The starting design was an antibody Fv directed at a MarR family protein from Paraoerskovia marina.

Target sequence: MTPSDPVRRRLAAISSTTLTMQQLRVLAILHAHGPQRATELANRLQVSAATTSGILDRLEAGGYLERRQHELDGRARAITLTPHGRASILAVVD

Starting heavy and light chains: VH: EVQLVESGGGLVQPGGSLRLSCAASGFTISDYFIHWVRKAPGKGLEWVARINVQVSATRYADSVKGRFTISADTSKNTAYLQMNSLRAEDTAVYYCSRAELGPDAAFDYWGQGTLVTVSS VL: DIQMTQSPSSLSASVGDRVTITCRASQDISIYLAWYQEKPGKAPKLLIYSADKLASGVPSRFSGSRSGTDFTLTISSLQPEDFATYYCQQYKIIPLTFGQGTKVEIK

Predicted complex (target, then binder):
Amino acid sequence: MTPSDPVRRRLAAISSTTLTMQQLRVLAILHAHGPQRATELANRLQVSAATTSGILDRLEAGGYLERRQHELDGRARAITLTPHGRASILAVVD
Amino acid sequence: EVQLVESGGGLVQPGGSLRLSCAASGFTISDYFIHWVRKAPGKGLEWVARINVQVSATRYADSVKGRFTISADTSKNTAYLQMNSLRAEDTAVYYCSRAELGPDAAFDYWGQGTLVTVSS
Amino acid sequence: DIQMTQSPSSLSASVGDRVTITCRASQDISIYLAWYQEKPGKAPKLLIYSADKLASGVPSRFSGSRSGTDFTLTISSLQPEDFATYYCQQYKIIPLTFGQGTKVEIK
């Protein structure tokens, strides 16, 4: 494998992160699709609401995302990346 | 040198209000969590509130929700705890502390504390 | 909410003793546990984070360990400056919660 192999680069970035694969999946979804509700994340991850909630709780406690009431677009309890969360997923996907 | 210095404690009557300050030096608060933790007489440590300063997102213990407000002023590198509708059980030494964002978000630096006494 | 239960509430020990304090979480908290030292009139001080990692500047006689939801702080050879109250704290999820504390007293 050469250093330019995109698969090799992503595996190296994943190996150096402290985030689990499920945590990375959540951040990647938020990065790609913008703010989400917990039900939308559970559907995209194909896991239970309880599993999604546990992942979100840990990520919020670490400052990667926040759950907020969206006043501008009418969505309640939108889950959004923080600058720390965005920086973390960018180190992995690009 | 990282430092946190609390101020604004004092004696206040039940139902009163008080604002605590947490002045930070040696680091920029906008890159951290800032927490308030209290220790009531004869009791242990109790977490009170957190602000994610990057995004001004706040979380509170149930015992203070609706009465206390944590905030930050990045231009002064200072966090605040506005305490309203104070009760006797809010009597405590109040500490501010810092935590890194990410997996190692333990409270790595603490201030010396400021005493709040709620008494008639 | 996650309840943290420390034991013992207090203990008496002599300089040079090996001291062990335990903390049990009411549910899984993975490695997201910290230990703090508190002395009268002083700020709490971080000793251990991530269950077993020593904080910067903390003497190597302090160590932490985990077995499931049971966590242990060990002082291998107690020194005069170690007489203090010790707290465990989970930081896996909000609300963040502390154990009730363990006072280590001179015998």

All structures and binding outcomes described here came from computation, and none was measured. Numbering runs sequentially along each chain, without an antibody numbering scheme.

The heavy chain covered most of the site. Heavy R50 and R59 formed salt bridges with target E66 and E60, respectively, and heavy F33 lay over target A61, G62 and G63. Heavy CDR-H2 also reached target T82 to H84, while CDR-H3 touched target T18, R58, G62 and H84. Light Y32, Y91 and K92 gathered around target R58.

Each round altered the template, meaning the best design so far, and was compared with it.

## Round 1: heavy 50 and 103

The heavy chain received R to L at position 50 and P to Y at position 103, and was predicted to bind far more weakly. R50 had paired with target E66 and hydrogen-bonded to the backbone of target E60, and P103 had rested on target T18. Leucine cannot make those polar bonds, but with no reliable pose and two substitutions, the cause remained uncertain. The template was kept.

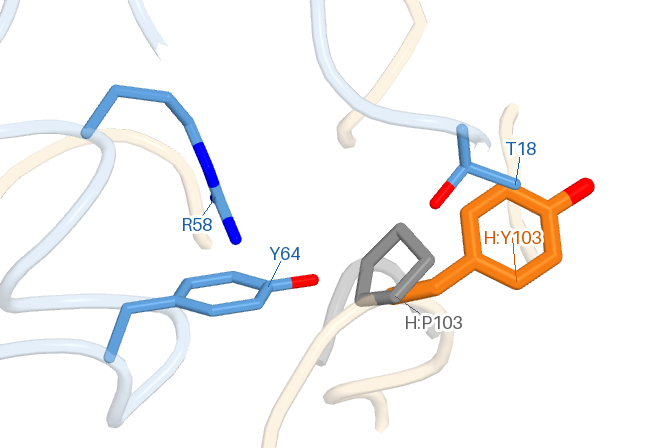
Heavy P103Y is overlaid on the template's pose near target T18, R58 and Y64, with the old side chain gray, the new one orange and target residues blue. Throughout, dashed lines are the polar contacts of just the one model drawn; the description keeps to bonds found in a majority of the models.

## Round 2: heavy 50 and light 93

R to S at heavy position 50, with I to V at light position 93, ranked far worse and was dropped. The variant could not be placed with confidence. Shortening light I93, which lay against target D57, was chemically mild, so the likelier cause was serine's lack of arginine's reach and charge.

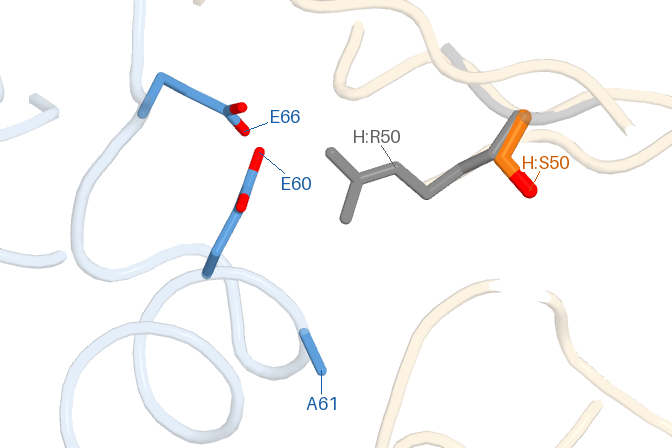
Heavy R50S is overlaid on the template's pose beside target E60, A61 and E66.

## Round 3: heavy 30 and light 92

S to R at heavy position 30 and K to Q at light position 92 were together expected to enhance affinity. Heavy position 30 had no lasting target contact in either form, and light Q92 kept lysine's backbone hydrogen bond to target R58. Removing a positive charge near that arginine may have helped, though neither substitution was tested alone. Both entered the template.

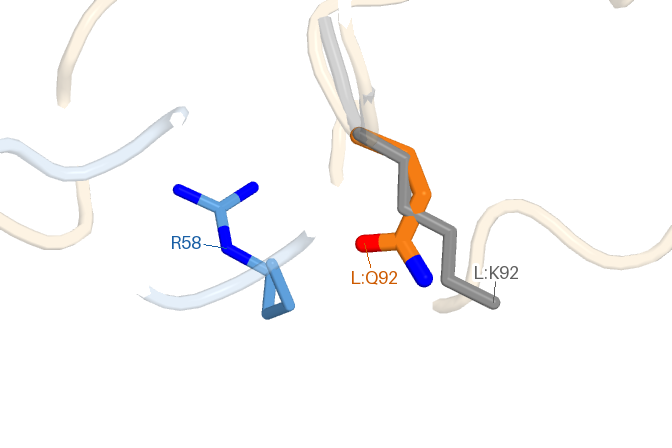
Light K92Q is shown with target R58.

## Round 4: heavy 55

V to T at heavy position 55, in CDR-H2, was predicted to bind far worse. Valine had packed against target T82. Threonine has a similar shape, with a hydroxyl replacing a methyl, yet no dependable pose emerged, so contacts could not explain the drop. Valine stayed.

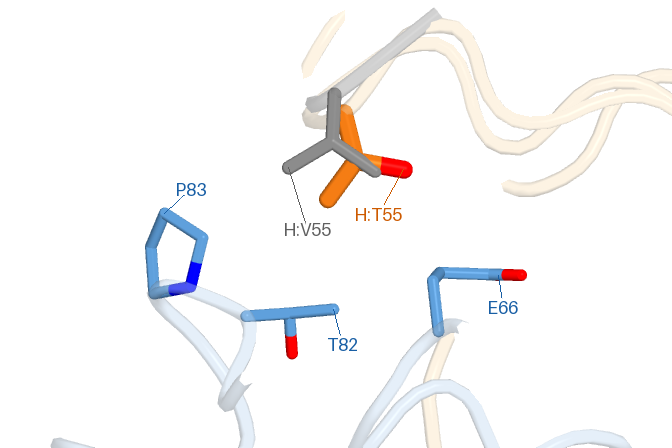
Heavy V55T is overlaid on the template's pose near target E66, T82 and P83.

## Round 5: heavy 54 and light 93

A variant with Q to E at heavy position 54 and I to A at light position 93 was superior by the score and became the template. Heavy E54 still lay on target P83 but lost glutamine's hydrogen bond to the backbone of target H84. Light A93 still touched target D57.

Nearby, heavy V55 shifted from target T82 to P83, heavy L101 reached target G63, and light Q92 lost its backbone bond to target R58. These mixed changes gave no clear reason for the gain.

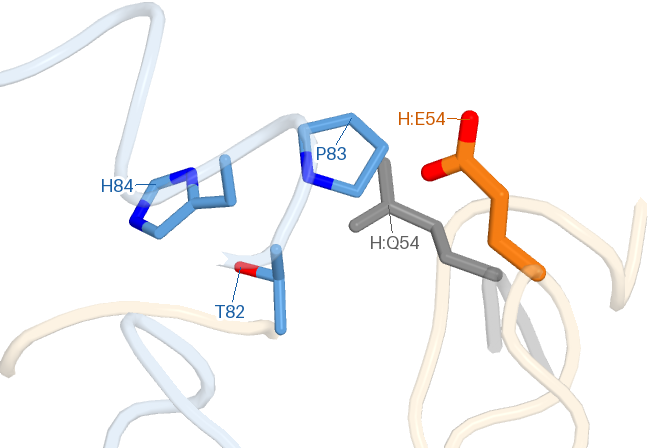
Heavy Q54E is shown with target T82, P83 and H84.

## Round 6: light 96

With L to F at light position 96, in CDR-L3, the design was predicted to bind more tightly. Leucine had made no persistent contact, whereas phenylalanine reached target A61, and light I94 settled against target E60. The larger ring probably filled space over the small, nonpolar alanine. F96 was carried forward.

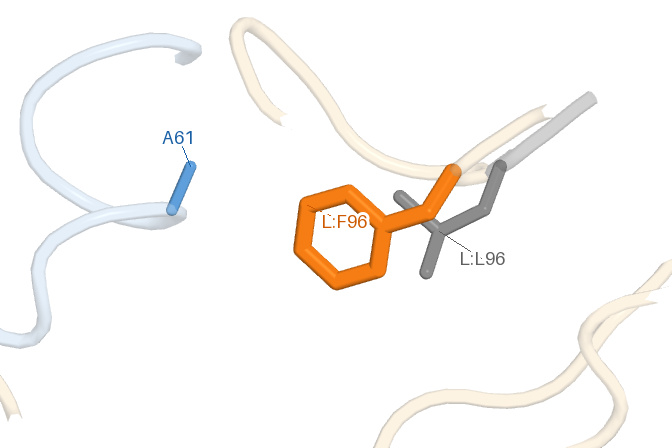
Light L96F is shown with target A61.

## Round 7: light 32 and 92

The light chain took Y to A at position 32 and Q to Y at position 92, and ranked far worse. Y32 had packed against target R58, which alanine hardly reached, and light Y91 lost its backbone hydrogen bond to that residue. Light Y92 touched R58 as glutamine had, but a ring there apparently could not replace the one removed. Neither substitution was kept.

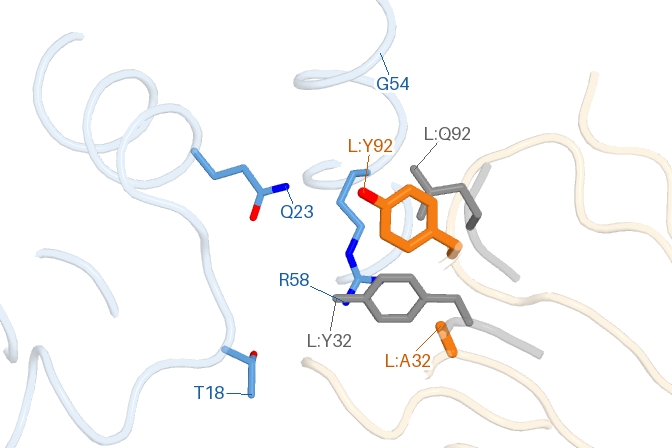
Light Q92Y and Y32A are shown with target T18, Q23, G54 and R58.

## Round 8: heavy 103

P to I at heavy position 103, in CDR-H3, was expected to reduce affinity. Isoleucine kept proline's contact with target T18, added target L19, Q23, R58 and Y64, and formed a backbone hydrogen bond to Y64. Light Q92 gained a bond to the backbone of target G54, while light I94 left target E60. Wider contact thus brought no benefit, perhaps because proline's rigidity had shaped the loop. Proline was retained.

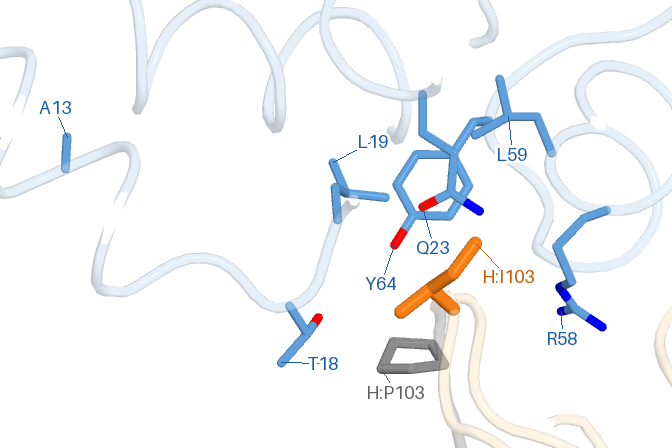
Heavy P103I is shown with target A13, T18, L19, Q23, R58, L59 and Y64.

## Round 9: light 94

I to D at light position 94 was inferior by the score and was set aside. Isoleucine had leaned on target E60, and aspartate put a negative charge beside that glutamate. Heavy R50 also lost its bond to the E60 backbone. Repulsion plausibly outweighed the contacts gained by heavy V55 with target T82 and heavy G102 with target R58.

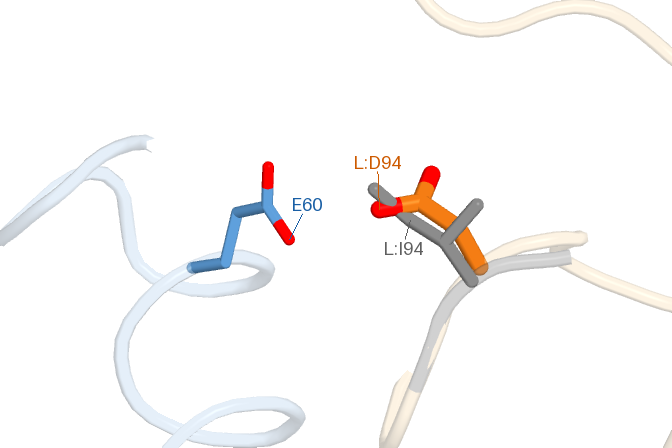
Light I94D is shown with target E60.

## Round 10: heavy 101 and 102

Combining L to F at heavy position 101 with G to S at heavy position 102 gave far weaker predicted binding. F101 stayed on target H84 and added a backbone hydrogen bond to it, but lost leucine's contact with target G63. S102 preserved glycine's backbone bond to target G62. Heavy R50 and light I94 both lost contacts with target E60, suggesting that the bulkier loop disturbed the wider fit. The template stood.

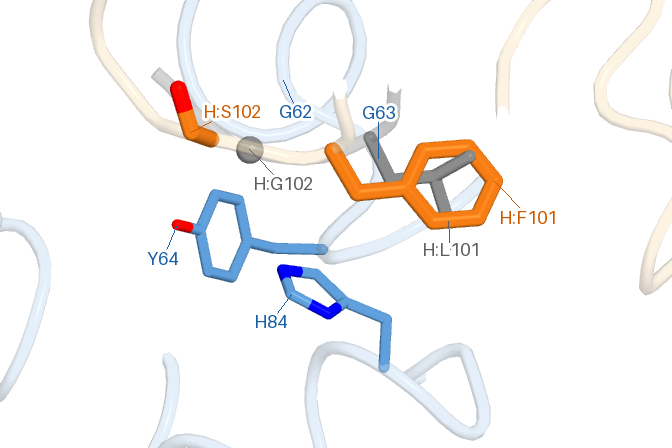
Heavy L101F and G102S are shown with target G62, G63, Y64 and H84.

## Round 11: heavy 101

L to S at heavy position 101 ranked far worse and was discarded. Serine touched target H84 but not G63, and heavy F33 lost target A61. Leucine's branched, nonpolar side chain seemed better suited to this patch than a small polar one.

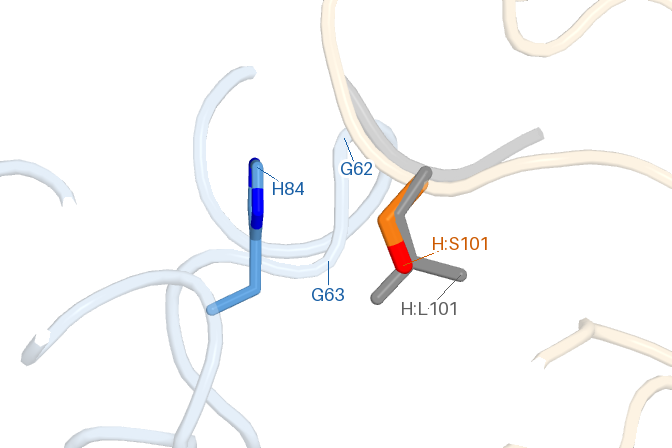
Heavy L101S is shown with target G62, G63 and H84.

## Round 12: heavy 101 and light 32

L to K at heavy position 101, alongside Y to L at light position 32, was predicted to bind worse. Lysine kept target H84 but missed G63, and heavy F33 again lost target A61. Light L32 still met target R58, though without an aromatic face for its positive charge. Either substitution could have been responsible, and both were dropped.

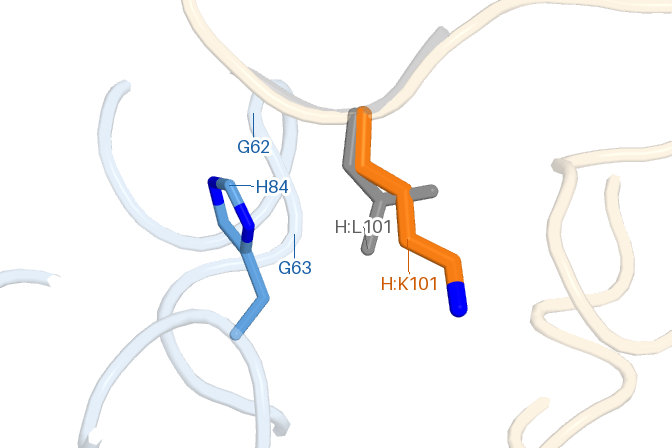
Heavy L101K is shown with target G62, G63 and H84.

## Round 13: heavy 31 and 54

The heavy-chain pair D to Q at position 31 and E to F at position 54 was inferior by the score, leaving the template unchanged. Position 31 had no stable contact before or after, and F54 packed on target P83 as glutamate had. Both substitutions removed a negative charge, but the contacts did not account for the result.

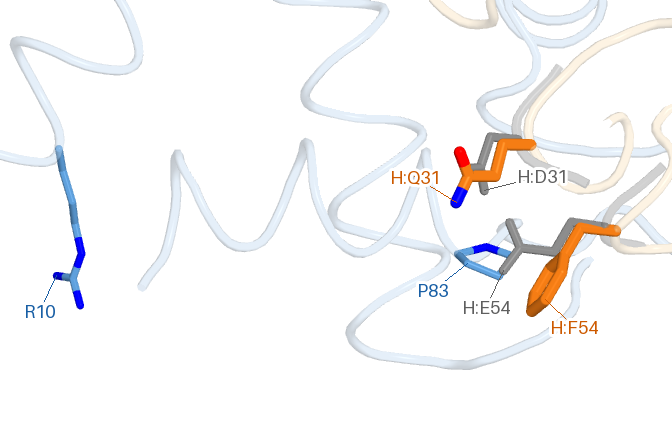
Heavy E54F and D31Q are shown with target R10 and P83.

## Round 14: light 32

Y to S at light position 32, in CDR-L1, was expected to reduce affinity. Serine only grazed target R58, and light Y91 lost its backbone bond to it, as in round 7. A new hydrogen bond from light Q92 to R58 did not compensate. This isolated substitution suggested that the tyrosine ring helped hold the arginine in place, and Y32 remained.

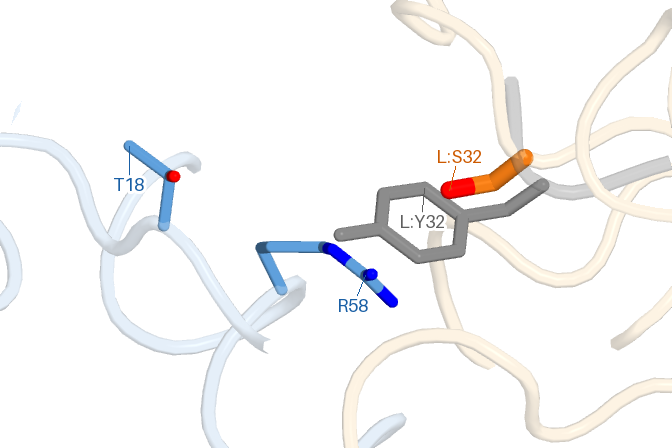
Light Y32S is shown with target T18 and R58.

## Round 15: heavy 55 and light 31

V to T at heavy position 55, now with I to N at light position 31, was predicted to bind better, and both joined the template. Where valine had touched target P83, threonine packed against target E66 and T82 and hydrogen-bonded to E66. Heavy F33 lost target A61, and light position 31 had no regular contact in either form.

A hydroxyl suits a neighboring carboxylate, yet this same substitution had ranked far worse in round 4. Its effect may have depended on the intervening substitutions or on light N31, so threonine alone could not be credited.

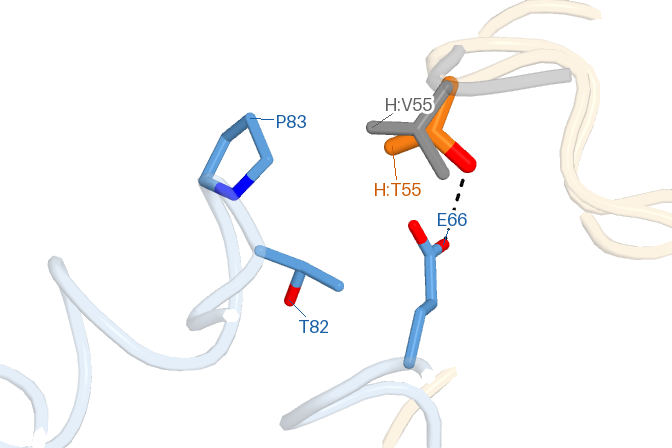
Heavy V55T is shown with target E66, T82 and P83.

## Round 16: heavy 103 and light 32

P to R at heavy position 103, paired with Y to L at light position 32, was far inferior by the score. Arginine kept proline's contact with target T18 and added a hydrogen bond to its backbone, while light L32 stayed against target R58. Losing proline's rigidity, tyrosine's ring or both may have cost more than that bond offered. Neither was adopted.

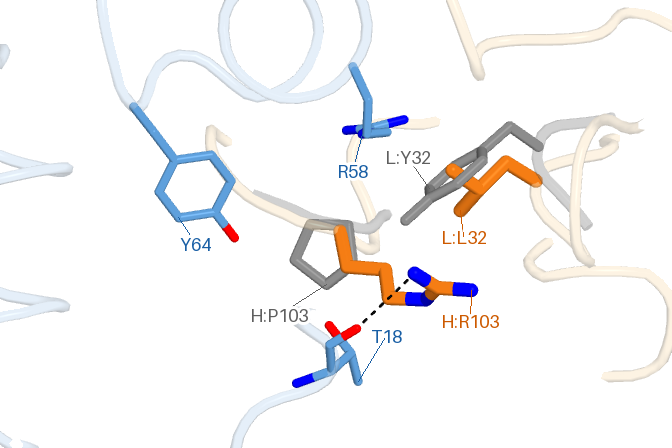
Heavy P103R and light Y32L are shown with target T18, R58 and Y64.

## Round 17: heavy 50 and 52

R to H at heavy position 50 and N to R at heavy position 52 were predicted to bind far more weakly as a pair. In this template, R50 hydrogen-bonded to the backbone of target E60 and A61, whereas histidine made no sustained contact. N52 had hydrogen-bonded to target E66, which R52 scarcely reached despite its opposite charge. Moving the arginine along the chain apparently sacrificed the geometry of both interactions. The template was kept.

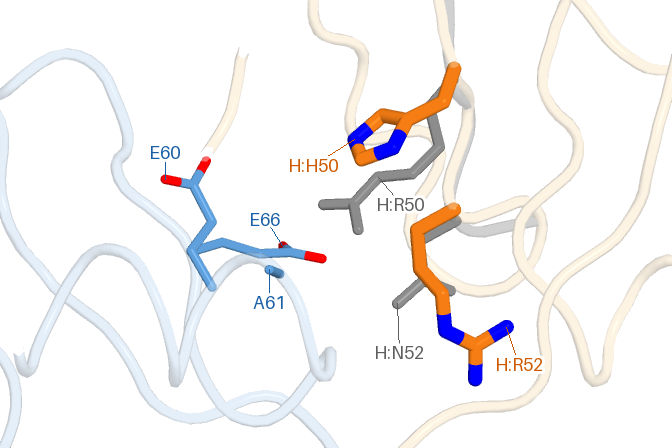
Heavy R50H and N52R are shown with target E60, A61 and E66.

## The resulting design

The best design was the round 15 template, which ranked far better than the start and had a confidently predicted interface. It carried heavy R30, E54 and T55, and light N31, Q92, A93 and F96.

Final heavy and light chains: VH: EVQLVESGGGLVQPGGSLRLSCAASGFTIRDYFIHWVRKAPGKGLEWVARINVETSATRYADSVKGRFTISADTSKNTAYLQMNSLRAEDTAVYYCSRAELGPDAAFDYWGQGTLVTVSS VL: DIQMTQSPSSLSASVGDRVTITCRASQDISNYLAWYQEKPGKAPKLLIYSADKLASGVPSRFSGSRSGTDFTLTISSLQPEDFATYYCQQYQAIPFTFGQGTKVEIK

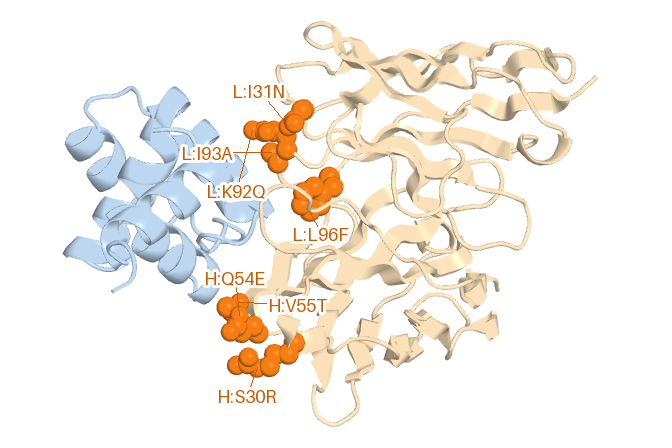
The whole final complex is shown with the target pale blue, the binder pale orange and side chains that differ from the start as orange spheres.

## What the predictions favor

Around target E60, A61 and E66, the predictions favored well-placed hydrogen-bond donors. Heavy R50 bonded to the E60 and A61 backbone, and every variant replacing it ranked far worse, although each carried a second substitution. Heavy N52 and, in the final context, T55 bonded to E66. Heavy R59, never varied, paired with E60.

Aromatic rings were favored at light 32, against target R58, and at light 96, over target A61. Nonpolar isoleucine suited light 94 beside target E60. In heavy CDR-H3, the preference was for L101 on target H84, G102 bonding to the backbone of target G62, and P103 on target T18.

The predictions argued against an acid beside target E60, a small side chain at light 32, and any of the tested replacements at heavy 101 to 103, even those that added contacts.